The target is N-acetylmuramoyl-L-alanine amidase from Frankia tisae.

Target sequence: MTPTLYPPARLRPVRNTSGLMIQPTRGLIAHVQVGTGSLFGWFDNAASQVSSHLWLSRNGDFEQYVPFDQRAWAQAAGNPYWISCECEGYETEDYTPVQITRLAELFNWGMREFGWKGEITDSPNGYGLGTHRMGGQAWGGHS

Starting antibody Fv, numbered sequentially along each chain: VH: QVQLVQSGAEVRKPGASVKVSCKASGDSIRNYVTSWVRQAPGQGLEWMGSIFTAYDTRAYAQKFQGRVTITADESTSTAYMELSSLRSEDTAIYYCARDSAKIGAFISWGKGTLVTVSS VL: DIQMTQSPSTLSASIGDRVTITCRASEGIDDYLAWYQQKPGKAPKLLIYKASTLYSGAPSRFSGSGSGTDFTLTISSLQPDDFATYYCQQYASTPFTFGGGTKLEIK

A model of the two together, with the target as the first chain:
Amino acid sequence: MTPTLYPPARLRPVRNTSGLMIQPTRGLIAHVQVGTGSLFGWFDNAASQVSSHLWLSRNGDFEQYVPFDQRAWAQAAGNPYWISCECEGYETEDYTPVQITRLAELFNWGMREFGWKGEITDSPNGYGLGTHRMGGQAWGGHS
Amino acid sequence: QVQLVQSGAEVRKPGASVKVSCKASGDSIRNYVTSWVRQAPGQGLEWMGSIFTAYDTRAYAQKFQGRVTITADESTSTAYMELSSLRSEDTAIYYCARDSAKIGAFISWGKGTLVTVSS
Amino acid sequence: DIQMTQSPSTLSASIGDRVTITCRASEGIDDYLAWYQQKPGKAPKLLIYKASTLYSGAPSRFSGSGSGTDFTLTISSLQPDDFATYYCQQYASTPFTFGGGTKLEIK
């Protein structure tokens, strides 16, 4: 059976989820949070209308908000196809070294468990590791 | 606490539109949900909709879907609510309210904007 | 939509009385329930969130209880400043909905 949880992550379920993911998932979208602190409160706020599967702190700690078989509300038209992770920090700074390591570990795990392709893509119809902006207006045009 | 400053009272005829503003004085609106709640004379409170500015996401009460538009301008720290096709039963005080991730309930309220719809 | 039924609609009480106001949700809302106080001509003020947590600055004589569908706001010893209208509100799912209100009047 395909796993629905990332074992290293602290599970914190949120209300902002919808139906089942379309299998197989295409890969992982990493988003910059443009902020600090856990996103649990906002993603469990019904009026926010937004969520992600995972959150990654600057210190390399994961929280998981949405099981991998359910859609998060992170990339609009991309929601059925992509696992999403919000990364603590700002667009004007680099990922921390530990964040890079933890993202690499997560992606390698996804290649093993979901069959994600070991590639970087700029196309919404691609596979592997991508960005929110690659979906354009169909994905809401946000990071 | 942030101070939410609303625009002044409005009078409109049926069929017109009204746009009410809500400025967050001394604070950004980016990382908050701003909601609009109305209260008709002598009546209770009615949630109309919300915007989460950081992600540009919205929710509307179905009753107002198609008539209400909620927007925000980060550069001026101002949220807006526009209600179209006004009817006499839209006469009410319109409040903006803010919540935070930690609390999730409405922690700050504007003083309200009276909108009167009469022929 | 989740309907919030608040009772009583009007309550007369004397200074020093213990006052209880109830709120019932038409379906389970866990503890996503807030209580507001509103005085004439003023915006509502948050008293209680998450069913039982007192908001900063609210007087300690206010308390909330309940989960699921049945909720209670209690004022342990009524003060002159407490004569107002009280609203419950669910924030478990959109549309957010309020109870019909309870007007607390001096006896």

Every structure and binding outcome here is computed, not measured.

## Round 1: VH 55 and 101

With VH Y55F/A101S, the binder's predicted hold on the target loosens sharply. In the starting design, VH Y55 in CDR-H2 rests against target V50 and hydrogen-bonds to target E86, while VH A101 in CDR-H3 meets target W42. Phenylalanine removes a hydroxyl and serine adds one. The variant has no reliable pose to show us which matters, and we keep the starting design.

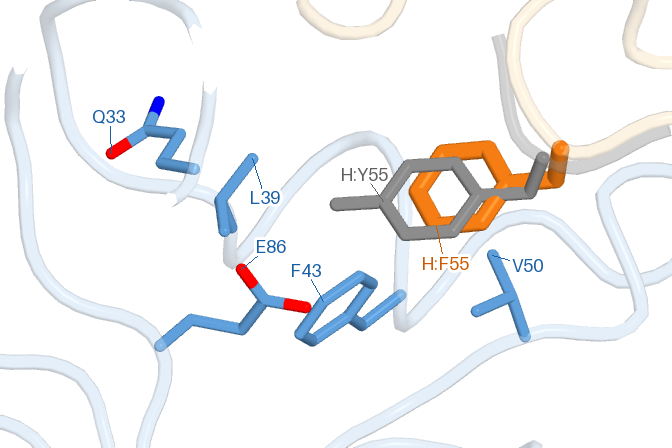
VH Y55F is overlaid on the earlier pose near target F43, V50 and E86, with the old side chain gray, the new one orange and target residues blue. Dashes in these pictures mark polar contacts in a single prediction; a bond that most other predictions lack is treated as absent in the text.

## Round 2: VH 100 and VL 94

VH S100N/VL T94V improves predicted binding. In CDR-L3, VL T94 touches target A46, whereas valine reaches both A46 and A47. Trading a hydroxyl for a methyl plausibly suits these two small nonpolar residues. VH 100 goes from grazing target W42 to making no lasting contact. We cannot divide the credit, and both substitutions enter the running best.

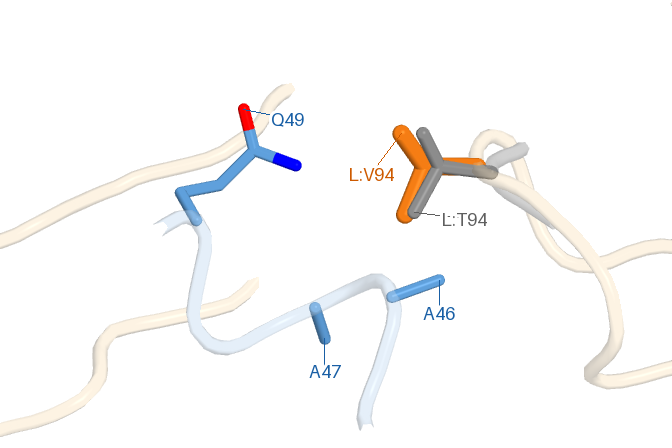
VL T94V appears beside target A46, A47 and Q49.

## Round 3: VH 33 and 55

For VH V33W/Y55L, the computed effect on binding is strongly unfavorable. In the running best, VH V33 in CDR-H1 sits against target A47 and S48, and VH Y55 against target V50. Tryptophan may crowd the first site, and leucine gives up the aromatic ring at the second. With no trustworthy pose, these remain guesses. We keep neither.

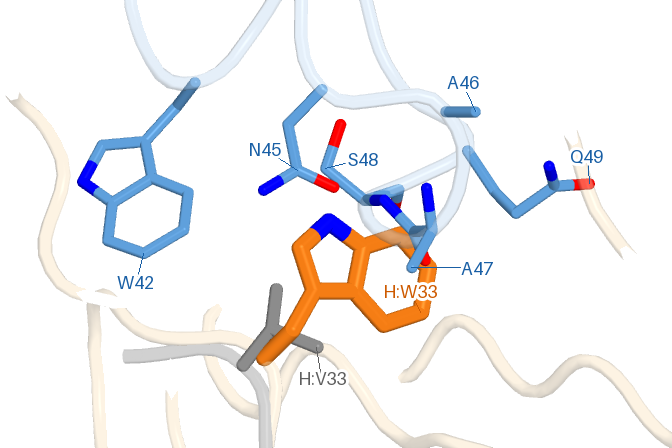
VH V33W is laid onto the earlier pose near target W42, A47 and S48.

## Round 4: VH 104 and VL 32

For the VH G104Q/VL Y32W variant, the predicted affinity improves. VH G104 in CDR-H3 hardly reaches target N45. Glutamine lies against that residue and hydrogen-bonds to target R15 and the backbone of G41 and D44. An amide both donates and accepts hydrogen bonds, which seems well suited to this polar patch.

In CDR-L1, tryptophan at VL 32 keeps the contact with target R15 and replaces a hydrogen bond to D44 with packing. Elsewhere, VH R30, Y32 and Y55 pick up target V34, W42 and F43, respectively, while VH V33 loses target A47. Both substitutions carry forward.

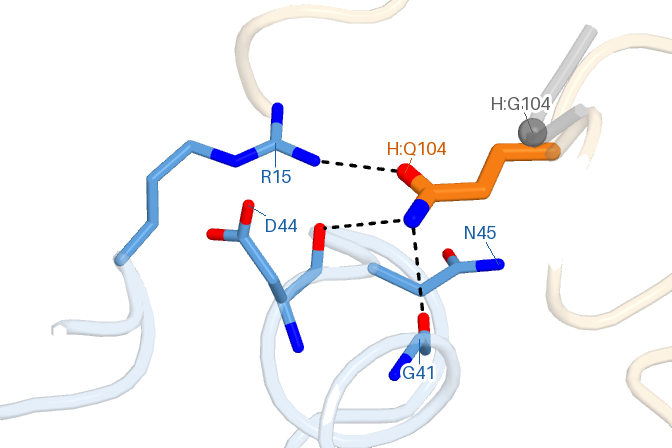
VH G104Q is shown with target R15, G41, D44 and N45.

## Round 5: VH 99 and VL 94

In the VH D99Q/VL V94Y variant, modelled recognition of the target is far poorer than in the running best. VH D99 in CDR-H3 normally contacts target W42 and hydrogen-bonds to N45, while VL V94 covers target A46 and A47. Both replacements are larger and may not fit, although the variant cannot be placed confidently enough to check. We drop both.

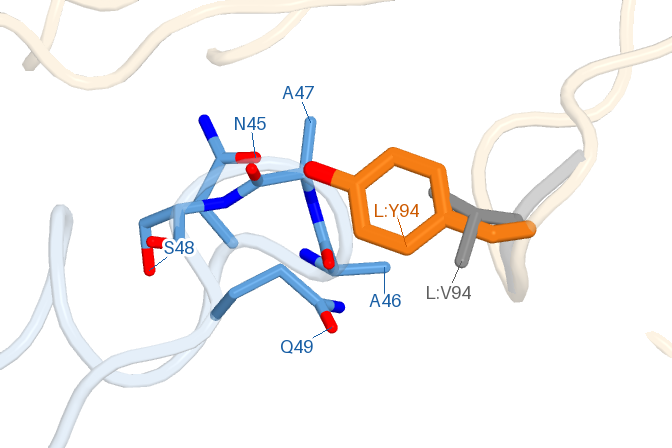
VL V94Y is superimposed on the earlier pose near target A46 and A47.

## Round 6: VH 101 and VL 92

With VH A101S/VL A92Y, the predicted hold is essentially unchanged. Serine at VH 101 meets target G41 and W42, just as alanine does. Tyrosine at VL 92 keeps the backbone hydrogen bond to target R15 and adds packing there, with no net gain for the pair.

Now think back to round 1. Serine's apparent tolerance here points toward VH Y55F as the trouble there, though the surrounding sequence differs. The running best stays as it is.

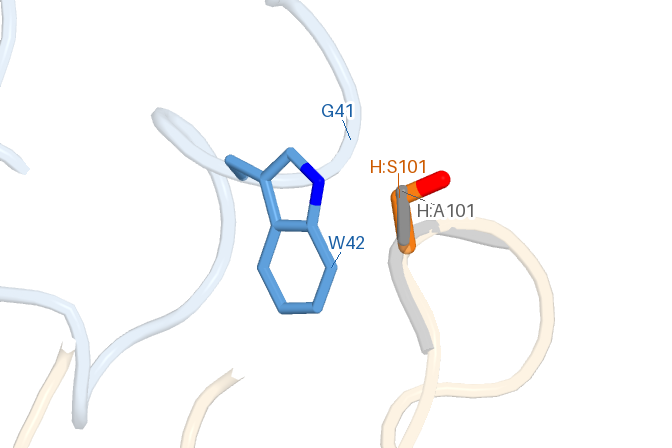
VH A101S appears next to target G41 and W42.

## Round 7: VH 31 and 52

VH N31Q/F52T weakens predicted binding. VH F52 in CDR-H2 spans target W42, S48 and V50, and the smaller threonine misses V50. VH 31 loses its backbone hydrogen bond to target W42.

The neighbors change too. VH Y32 lets go of target W42, VH V33 loses target S48, and VH Y55 gains target W42 but loses its hydrogen bond to E86. The phenyl ring may support this whole cluster, but either substitution could contribute. Neither stays.

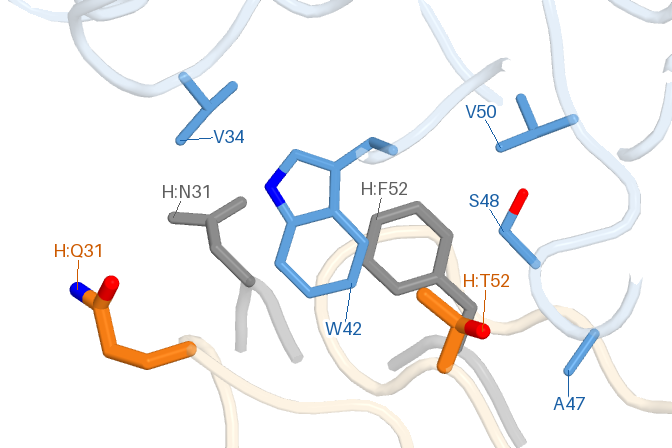
VH N31Q/F52T is drawn with target V34, W42, S48 and V50.

## Round 8: VH 50 and VL 91

The computed effect of VH S50P/VL Y91R on binding is severely unfavorable. Beforehand, VH S50 only brushes target A47, and VL Y91 makes a backbone hydrogen bond to target R15. Proline could distort the start of CDR-H2, and arginine could bring like charges together near target R15. No dependable pose emerges to test either idea, and we discard the pair.

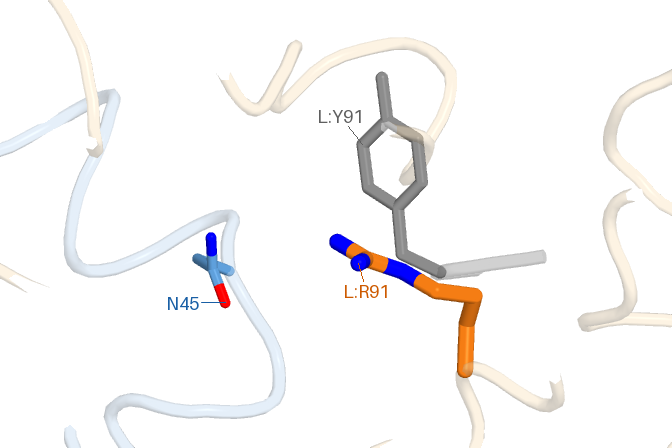
VL Y91R is shown with target N45.

## Round 9: VH 55 and 100

For the VH Y55W/N100S variant, predicted affinity declines steeply. At this stage, VH Y55 nestles against target F43, V50 and E86, with a hydrogen bond to E86 and a backbone hydrogen bond to H142. Tryptophan keeps no stable contact, the pose shifts, and VH Q104 loses its bond to the backbone of target D44.

VH 100 simply returns to its starting serine and makes little contact either way. That makes the bulkier ring the likelier cause. We retain the running best.

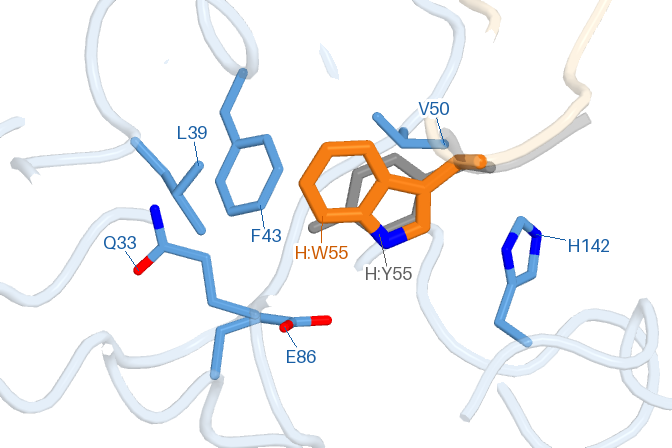
VH Y55W appears with target F43, V50, E86 and H142.

## Round 10: VH 52 and VL 92

In the VH F52S/VL A92F variant, predicted recognition is poorer than in the running best. Serine at VH 52 loses target V50 and only skims W42 and S48. VH R30 and Y32 lose their packing on target V34 and W42, and VH Y55 its bond to target E86, although VH V33 regains target A47.

Phenylalanine at VL 92 engages target R15 much as tyrosine does in round 6, so suspicion falls on the missing VH ring. Neither substitution is kept.

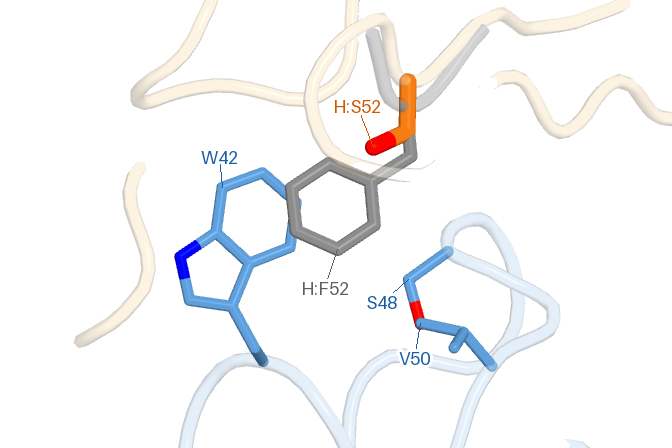
VH F52S is drawn near target W42, S48 and V50.

## Round 11: VH 52 and 56

With VH F52V/D56E, the modelled hold loosens drastically. Valine is hydrophobic, but probably too short to replace a ring spanning target W42, S48 and V50. VH D56 makes only glancing contact with target H142, yet lengthening it may also carry a cost. Without a credible pose we can say little more, and we leave both behind.

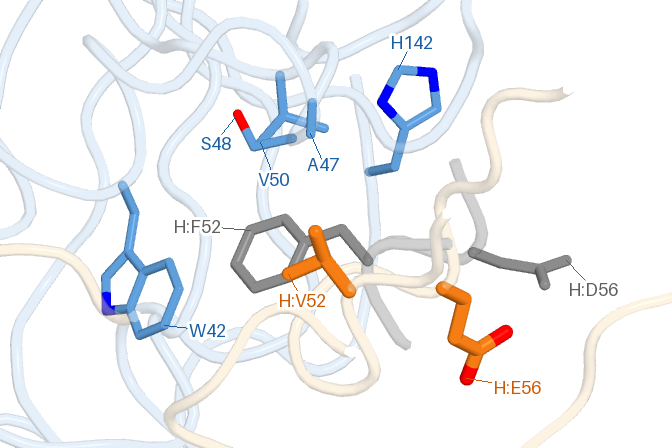
VH F52V/D56E is shown with target W42, S48, V50 and H142.

## Round 12: VH 30 and 58

VH R30M/R58N greatly weakens predicted binding. In the running best, VH R30 in CDR-H1 leans on target V34, and VH R58 in CDR-H2 scarcely meets target Q49. Two positive charges disappear and the pose becomes uncertain, but these modest contacts do not explain so large a loss. Both arginines stay.

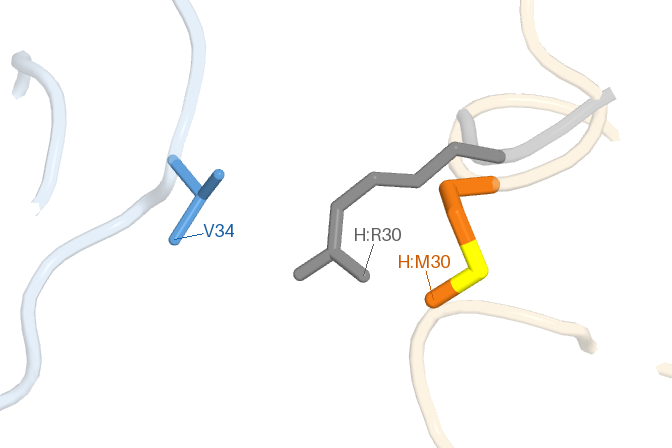
VH R30M is overlaid on the earlier pose beside target V34.

## Round 13: VH 31 and 53

For VH N31D/T53P, the computed effect on binding is favorable. Aspartate at VH 31 preserves the backbone hydrogen bond to target W42, and VH 53 has no persistent target contact before or after. Notice that VH Y55 loses its hydrogen bond to target E86, so that bond appears dispensable. Proline might stiffen CDR-H2 in a useful shape, but the contacts do not account for the gain. Both join the running best.

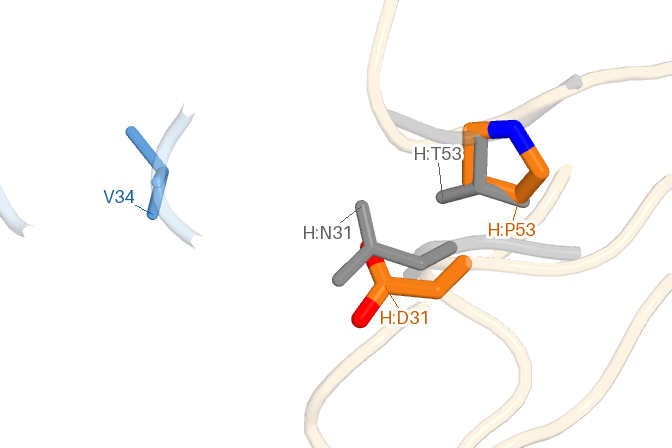
VH N31D/T53P appears with target V34.

## Round 14: VL 93 and 96

For the VL S93K/F96L variant, predicted affinity improves. In CDR-L3, VL 93 just brushes target A46 as either serine or lysine. VL F96 rests on target A46 and A47, whereas leucine only grazes A47. Meanwhile, VH V33 gains contact with target A47. Perhaps the smaller side chain lets the target settle toward VH, though the two substitutions are not tested apart. We keep both.

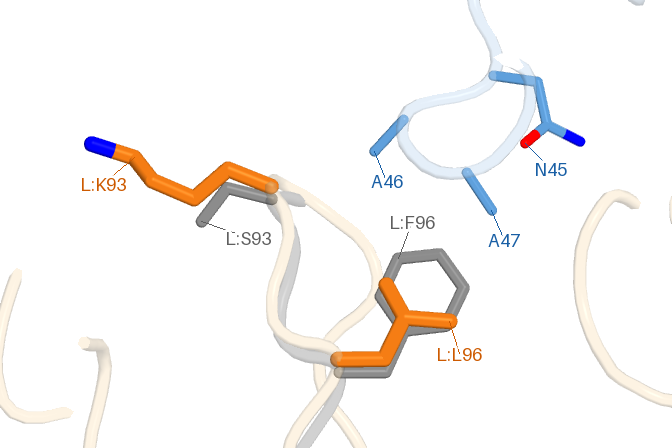
VL S93K/F96L is drawn beside target N45, A46 and A47.

## What the predictions favor

The best design overall combines VH N31D/T53P/S100N/G104Q with VL Y32W/S93K/T94V/F96L. It has a confidently modelled interface and is predicted to bind far better than the start.

Final sequence: VH: QVQLVQSGAEVRKPGASVKVSCKASGDSIRDYVTSWVRQAPGQGLEWMGSIFPAYDTRAYAQKFQGRVTITADESTSTAYMELSSLRSEDTAIYYCARDNAKIQAFISWGKGTLVTVSS VL: DIQMTQSPSTLSASIGDRVTITCRASEGIDDWLAWYQQKPGKAPKLLIYKASTLYSGAPSRFSGSGSGTDFTLTISSLQPDDFATYYCQQYAKVPLTFGGGTKLEIK

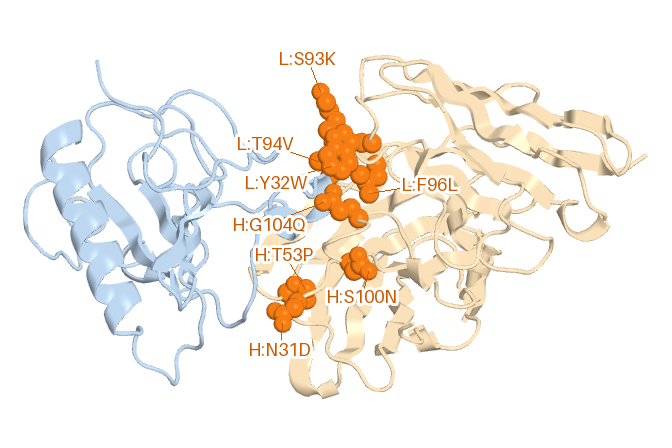
The final complex shows the target in pale blue and the binder in pale orange, with side chains that differ from the start as orange spheres.

So what does this target want? The predictions favor aromatic packing around target W42, F43 and V50, with phenylalanine at VH 52 and tyrosine at VH 55, supported by VH Y32, V33 and a small residue at VH 101. They favor polar partners nearby: aspartate at VH 99 for target N45, and glutamine at VH 104 for target R15 and the backbone of G41 and D44. Target R15 also takes an aromatic ring at VL 32 and backbone hydrogen bonds from VL 91 and 92, while a compact valine at VL 94 suits target A46.

With the caution that every substitution comes paired with another, the predictions argue against shrinking VH F52, replacing VH Y55, or enlarging VH V33, VH D99 or VL V94. They also disfavor removing the arginines at VH 30 and 58 together, and combining proline at VH 50 with arginine at VL 91.